# Variants of a minibinder against a Rotaria BD-FAE-like protein

The target was the BD-FAE-like domain-containing protein from Rotaria sp. Silwood2.

Target sequence: MIVKILKNLNKNIIFIHVCIGDLYPNDDKCIAYKYGPDPIQVIDCHLPKGPYAPIVVLLIHGGFWNSIYNRSIENAVGNDLLRFKIVVCNLDYRSIGNGGDYPNTFYDVANGTDLIRTIAKEHGFNSNRVIVVGHSAGGQLGGYITGRFRLTPDQPGYSTNPLRPIAFVSQAGVNNMWDGADQANETGSGAVISFLGGPYQTYPERYLLSSLAASSNLSVKFV

Starting binder sequence: MEGLTEEEKLLILPIAVRFYKHVKGEDYEVDEDDTNEEAIKKIKKTMREELGVNVNLIVVKDN

A model of the two together, with the target as the first chain:
């Protein structure tokens, strides 16, 4: 069943609908929001039976930034987390092969992440305590999301009020895209170079944007 | 894990245990004598050494 809900942003129509085919066994309900016109521009928020734990988990799938993979590869992790009463939002995005890569994938994860505030307001959970959980290429995107508060207006995904996670858990995430590009050049794999549109000698700003590195104003601390 | 509430800290371990289960295919045995932080350190070490997977926790702070 699809319920159209008036959306907040001038240029986007946001539709709330029940997640058909994506319902986790431990869901009380699943709410899918579209954040753009492409079918893959979706975030699914899975709500357990209340009361809710004090965090929301934002899941970001990996898959070499390649469109052969989608958010379903995180289904088992997400379903298991519901057992702890954690609201789980499972994010999808355009990637290499379906209109993504630089900059579109960055716009997508930024827009989908920021939509959590709208979903939380509508469905009664707290969007101020979000933990980003990212795997592999999704770990790179999770790092980007985590550092968005430092963006300038000329960088993809800039917002005057970006959602700020309280923590980021990275499993095998790519935290340094320069190293990723060097391995690809030397070993034959070009996933990082393909995702960013070229080597770091050509696009140094893209590698800086996409790599979670320690900044001089440490607002992010590894544990 | 400065910047997280005590209740939030307790939820990090379930996240890490679920990562282990989905990579290894079996349950991680948490030592009941460990503090939460000790258990997190052990599972991160185990995942790196047995599975070749780095797990990092980054806490975000306001400046």
């Amino acid at each position: 069943m699809i319920v159209k809900i008036l959306k907040n942003l001038n240029k986007n129509i946001i539709f709330i609908h029940v997640c058909i085919g994506d319902l986790y066994p431990n869901d009380d309900k699943c709410i899918a929001y579209k954040y753009g016109p492409d079918p893959i521009q979706v975030i699914d928020c899975h709500l357990p039976k209340g009361p809710y734990a004090p965090i929301v988990v934002l899941l970001i799938h990996g898959g070499f930034w390649n469109s052969i993979y989608n958010r379903s590869i995180e289904n088992a992790v997400g379903n298991d987390l519901l057992r702890f009463k954690i609201v789980v939002c499972n994010l999808d995005y355009r990637s290499i092969g379906n209109g993504g890569d630089y900059p579109n994938t960055f716009y997508d994860v930024a827009n989908g992440t920021d939509l959590i505030r709208t979903i939380a307001k509508e469905h009664g959970f707290n969007s101020n305590r979000v933990i980003v959980v990212g795997h592999s290429a999704g770990g790179q995107l999770g790092g980007y999301i985590t550092g968005r508060f430092r963006l300038t207006p000329d960088q993809p995904g800039y917002s005057t009020n970006p959602l700020r996670p309280i923590a980021f858990v990275s499993q095998a995430g790519v935290n340094n895209m320069w190293d990723g590009a060097d391995q690809a050049n030397e070993t034959g794999s070009g996933a990082v170079i393909s995702f960013l549109g070229g080597p770091y000698q050509t696009y140094p700003e893209r590698y800086l944007l996409s790599s979670l590195a320690a900044s001089s104003n440490l607002s992010v601390k590894f544990v | 894990m400065e910047g997280l509430t005590e209740e939030e800290k307790l939820l990090i371990l379930p996240i890490a245990v679920r990562f282990y289960k989905h990579v290894k295919g079996e349950d991680y045995e948490v030592d009941e004598d460990d503090t939460n932080e000790e258990a997190i350190k052990k599972i991160k070490k185990t995942m790196r050494e047995e599975l070749g997977v780095n797990v990092n926790l980054i806490v975000v702070k306001d400046n």

All structures and effects on binding were computed rather than measured, with each outcome reflecting how a predicted interface was rated.

(1) The first candidate carried F19Y in binder helix 1, where the phenylalanine lay against target V133, H135, V169 and Q171. The mutation was predicted to improve binding and was kept. Y19 gave up the packing with target V169 but reached V77 and E74, forming a hydrogen bond to the latter. The hydroxyl probably helped by engaging a carboxylate while the ring went on covering a largely nonpolar surface.

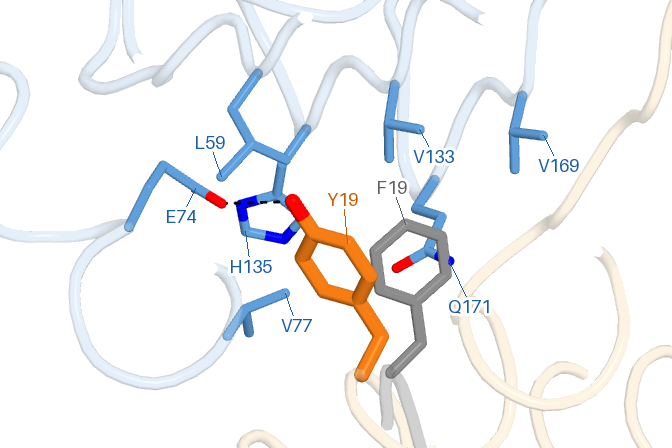
F19Y, with the old side chain in gray, the new one in orange and target residues, including E74, V77, V133 and H135, in blue. Here and below, any dashes link polar atoms that lie close in one sampled model; the text follows the consensus of the predictions, so the two can differ.

(2) L11M+H22D changed two helix 1 residues: L11 touched target P54, I55 and I86, while H22 touched A76 and V77 and hydrogen-bonded to D80. The candidate scored below the best design so far and was dropped. M11 exchanged target P54 for A53, D22 only grazed V77, and binder Y19 lost its packing with H135. Replacing a hydrogen-bond partner of target D80 with a like charge was a plausible cause, although the methionine may have contributed.

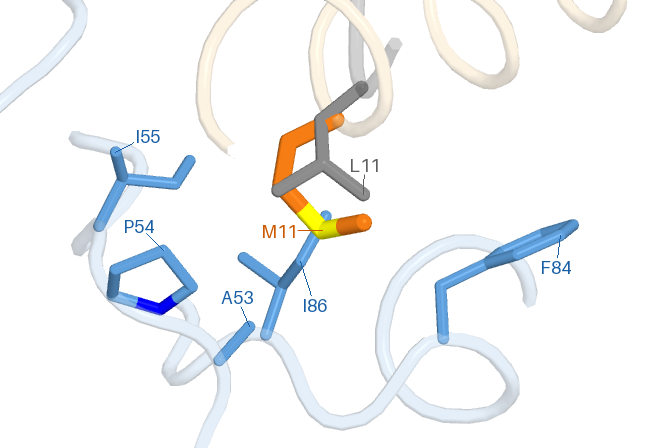
L11M beside target A53, P54, I55, F84 and I86.

(3) I12T replaced a helix 1 isoleucine that made only marginal contact with target I131. The modelled interface deteriorated sharply, and I12 was retained. The binder could not be placed reliably, so no new contacts could be assigned. The small original contact did not explain so large an effect; threonine, being more polar and less suited to a helix, may have disturbed the binder's own fold.

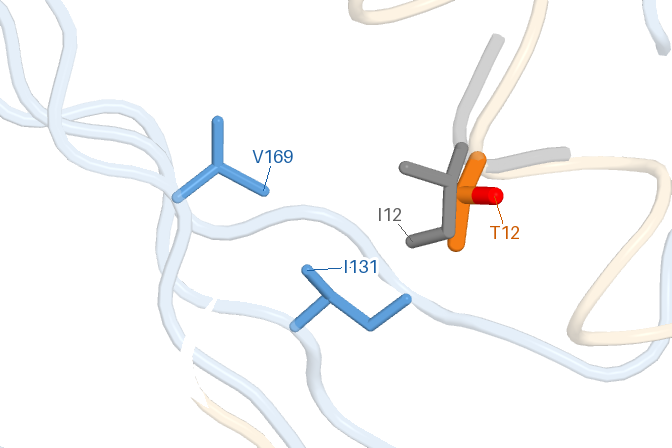
I12T with target I131 and V169.

(4) V55A shortened a residue of the binder's strand that rested on target Q171. This candidate came out behind in the prediction and was set aside. A55 merely brushed target S170 and Q171. Valine probably offered both the reach to pack there and a β-branched shape that favors an extended backbone.

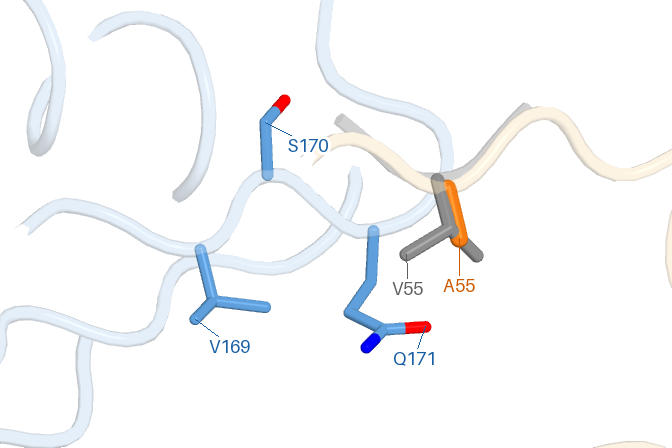
V55A next to target V169, S170 and Q171.

(5) E8A+K44I removed two charges. In helix 1, E8 touched target I55 and formed a salt bridge with R129; in helix 2, K44 hydrogen-bonded to the backbone of target V223. The pair was predicted to impair binding severely and was not adopted. No dependable pose was obtained. Loss of one or both polar links may have been responsible, but this candidate alone could not separate them.

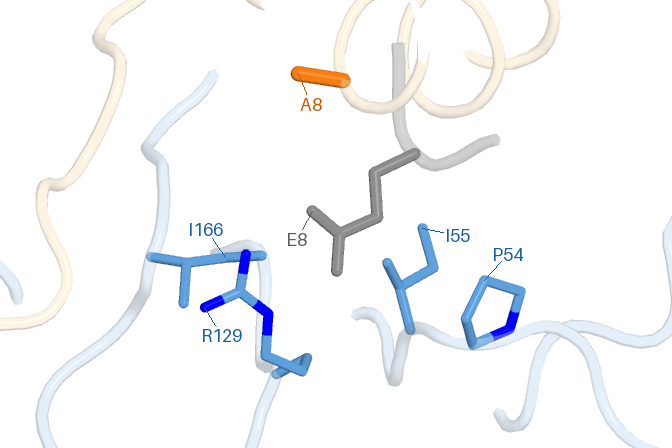
E8A, with the variant superposed on the earlier design's pose, near target P54, I55, R129 and I166.

(6) L11A+K44I shortened the helix 1 leucine that contacted target P54, I55 and I86, and again replaced the lysine bonded to the target V223 backbone. The candidate scored far above the best design so far and took its place. A11 still met target I55 and I86, whereas I44 hardly reached V223. Binder E8, I12 and I15 gained packing with target I166, I131 and V57, respectively, although some contacts elsewhere were lost. The small alanine may have let helix 1 settle more closely, but neither mutation was tested alone. Since K44I was tolerated here, E8A became the likelier cause of the result for candidate 5.

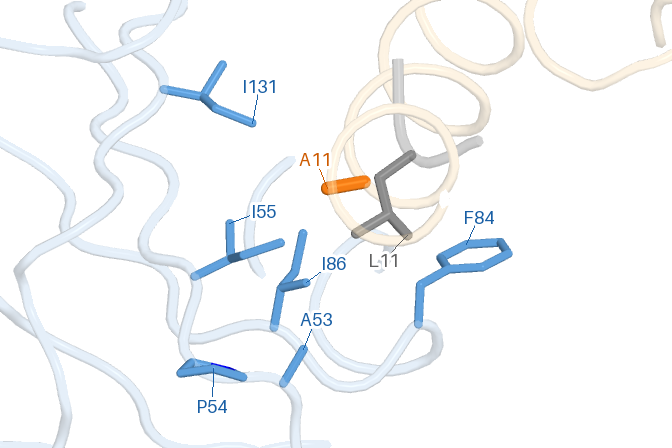
L11A among target P54, I55, I86 and I131.

(7) R18Y+I58V altered helix 1 and the strand. R18 lay against target V77 and formed a salt bridge with D80, while I58 paired with the backbone of target F168 and contacted F168, L212, V220 and F222. The combination was expected to reduce affinity and was discarded. Y18 touched target A76, V77 and D80 without the salt bridge, and V58 kept the backbone pairing but lost L212. Binder Y19 also lost its hydrogen bond and packing with target H135. Either the missing charge or the less completely filled hydrophobic site could have accounted for the decline.

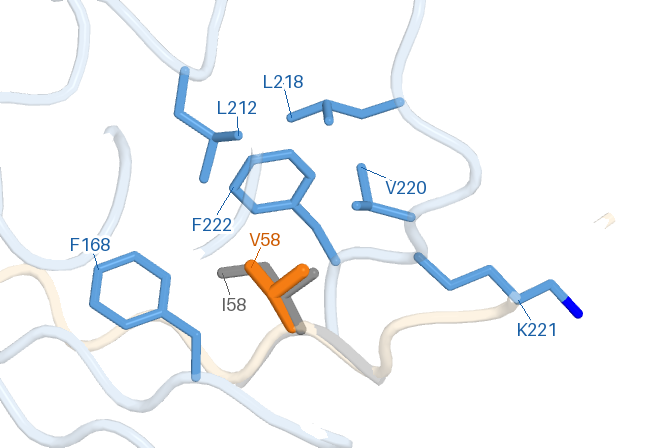
I58V with target F168, L212, V220 and F222.

(8) Both mutations in E8D+A16L lay in helix 1, where E8 contacted target I55, R129 and I166, with a salt bridge to R129, and A16 had no consistent target contact. The modelled interface improved, and both were carried forward. D8 preserved the salt bridge and the I166 contact, and L16 lightly touched target V169. Binder K61 gained a backbone hydrogen bond to target R164, while binder Y19 lost its hydrogen bond to target H135. A shorter acid evidently sufficed for the charge pair, and leucine may have added useful nonpolar bulk, but their shares remained unresolved.

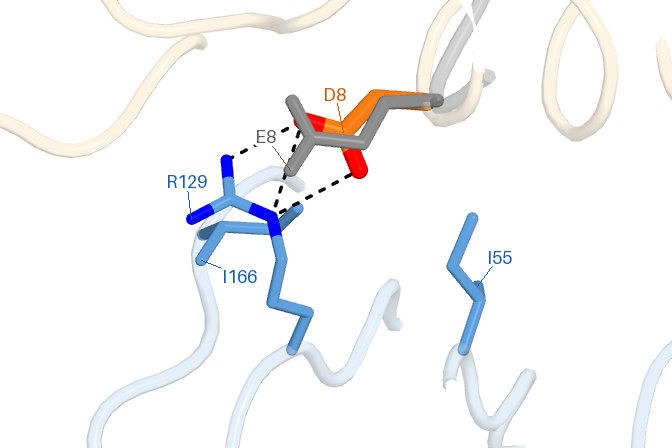
E8D near target I55, R129 and I166.

(9) D8P+V59R replaced the aspartate that engaged target R129 and I166, together with a strand valine in glancing contact with target I166, A167, S219, V220 and F222. In the prediction this candidate came out far behind, and neither mutation was kept. P8 touched target I55 and I166, and R59 made a backbone hydrogen bond with K221, but target R129 lost both the salt bridge and its bond to the backbone of binder G3. As with E8A, removal of the acid was a likely factor, although proline in a helix or the added arginine could also have been costly.

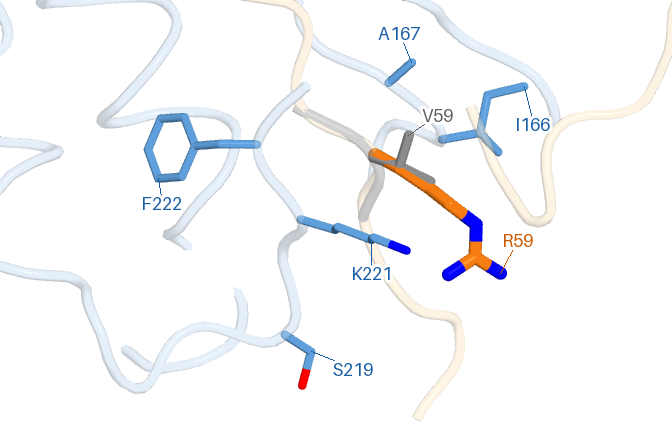
V59R alongside target I166, A167, S219, K221 and F222.

(10) L4H+R18Q changed an N-terminal loop leucine that skimmed target R129, I166 and A167, and the helix 1 arginine that contacted target V77 and paired with D80. A large reduction in affinity was expected, so the best design so far stood. H4 packed with target I166 and hydrogen-bonded to its backbone, while Q18 stayed against V77 and D80 without a salt bridge. Binder G3, A11 and I12 lost interactions with target R129, I86 and I131, respectively. Together with candidate 7, this suggested that the charge at position 18 mattered, although H4 may also have displaced the loop.

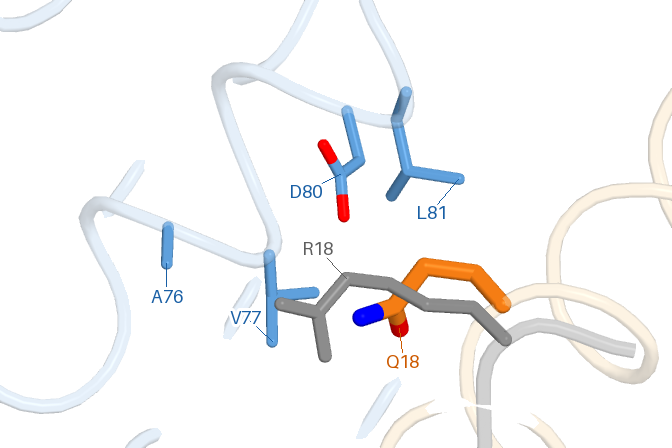
R18Q facing target A76, V77, D80 and L81.

(11) L4V+D62E made conservative changes in the terminal loops, where L4 loosely touched target R129, I166 and A167, and D62 just reached R164. The candidate scored about level with the best design so far and was not retained. V4 grazed only target R129, and E62 remained at the edge of R164. Both side chains were probably too peripheral for such modest changes to register.

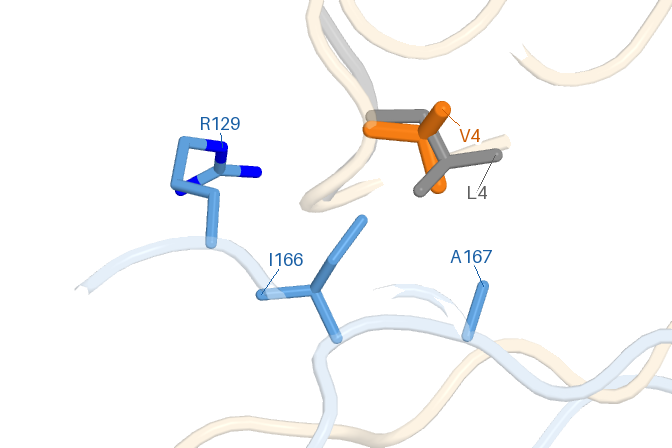
L4V with target R129, I166 and A167.

(12) L57K put a charge at a strand position where leucine lay against target F222. Binding was predicted to be strongly impaired, and the leucine stayed. The variant had no reliable placement on the target. Lysine was presumably a poor match for this nonpolar environment, where burying its charge could have upset either the interface or the binder's fold.

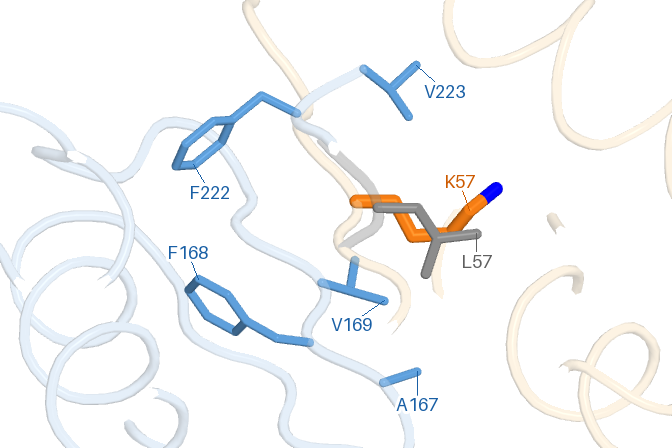
L57K with target A167, F168, V169, F222 and V223.

(13) E7Q+V53F neutralized a helix 1 glutamate that touched target A53 and I55, and enlarged a loop valine in faint contact with target A172. The modelled interface was rated much as before, and the pair was left out. Q7 kept the contact with target A53, F53 found no stable partner on the target, and binder N54 gained a hydrogen bond to the target G173 backbone. Unless the effects cancelled, neither the charge at position 7 nor the size at position 53 seemed important.

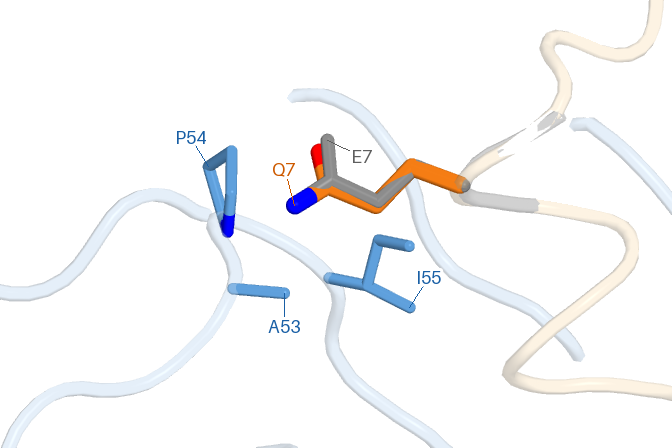
E7Q beside target A53, P54 and I55.

(14) N54D changed a loop residue whose backbone hydrogen-bonded to that of target A172. Predicted binding was essentially unchanged, and N54 was retained. D54 made the same bond, although binder K61 lost its packing with target S219. The position probably tolerated the mutation because its interaction ran through the main chain.

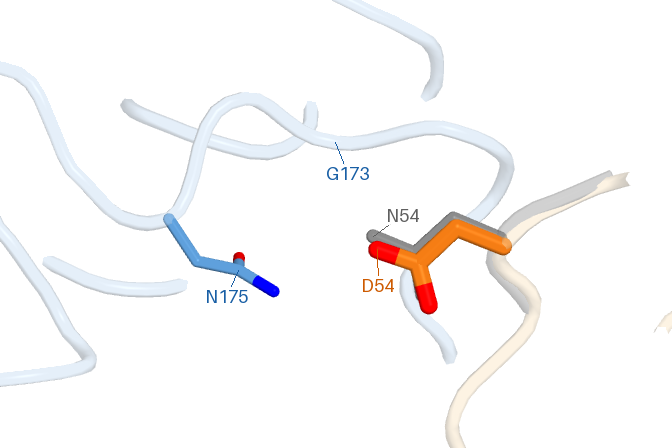
N54D near target G173 and N175.

(15) N56D made the same substitution in the strand, at a residue paired with the backbone of target S170. The candidate came out roughly even in the prediction and was not taken forward. D56 kept the pairing, hydrogen-bonded to target N175 and touched F222. The added contacts brought no evident gain, perhaps because they were offset by the cost of partly desolvating a carboxylate.

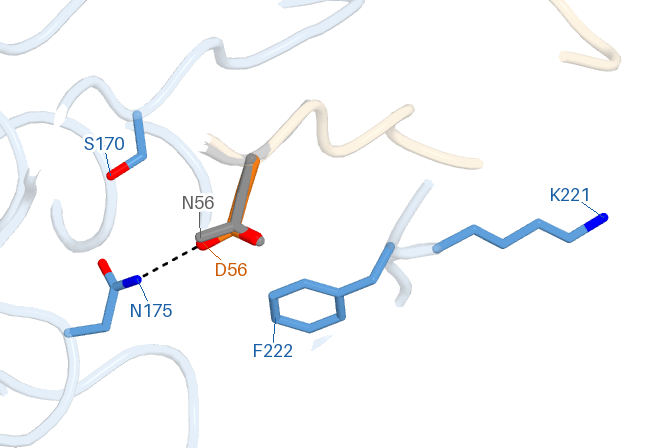
N56D with target S170, N175, K221 and F222.

The best design overall was candidate 8, which carried E8D+L11A+A16L+F19Y+K44I relative to the start. It scored far above the starting design, and its interface was predicted with confidence.

Final binder sequence: MEGLTEEDKLAILPILVRYYKHVKGEDYEVDEDDTNEEAIKKIIKTMREELGVNVNLIVVKDN

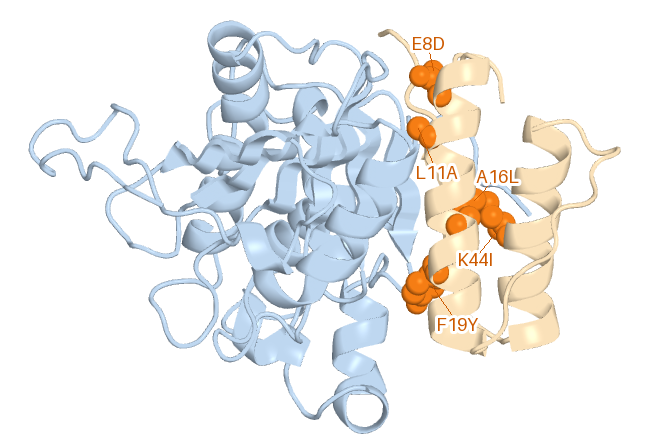
The final complex, with the target in pale blue, the binder in pale orange and the side chains that differ from the start as orange spheres.

Against this target, the predictions favored a helix with a nonpolar face flanked by two salt bridges. Binder A11, I12, P14 and I15 covered target I55, V57, L81, F84, I86, I131 and V133, with an acid at binder position 8 facing target R129 and arginine at position 18 facing D80. Tyrosine was preferred to phenylalanine at position 19, finally resting on target H135 and Q171. Alanine at 11, leucine at 16 and isoleucine at 44 belonged to favored combinations, but the evidence for them, as for the two charges, came only from paired mutations.

The predictions also favored an extended segment in which binder positions 54, 56, 58 and 60 paired through the backbone with target A172, S170, F168 and I166. Asparagine or aspartate served at 54 and 56, whereas hydrophobic side chains suited the neighboring sites: binder V55 against target Q171, L57 against F222, and I58 against F168 and L212. The changes to avoid were threonine at 12, alanine at 55 and lysine at 57 and, less certainly, loss of either salt bridge or an acid at binder position 22 near target D80.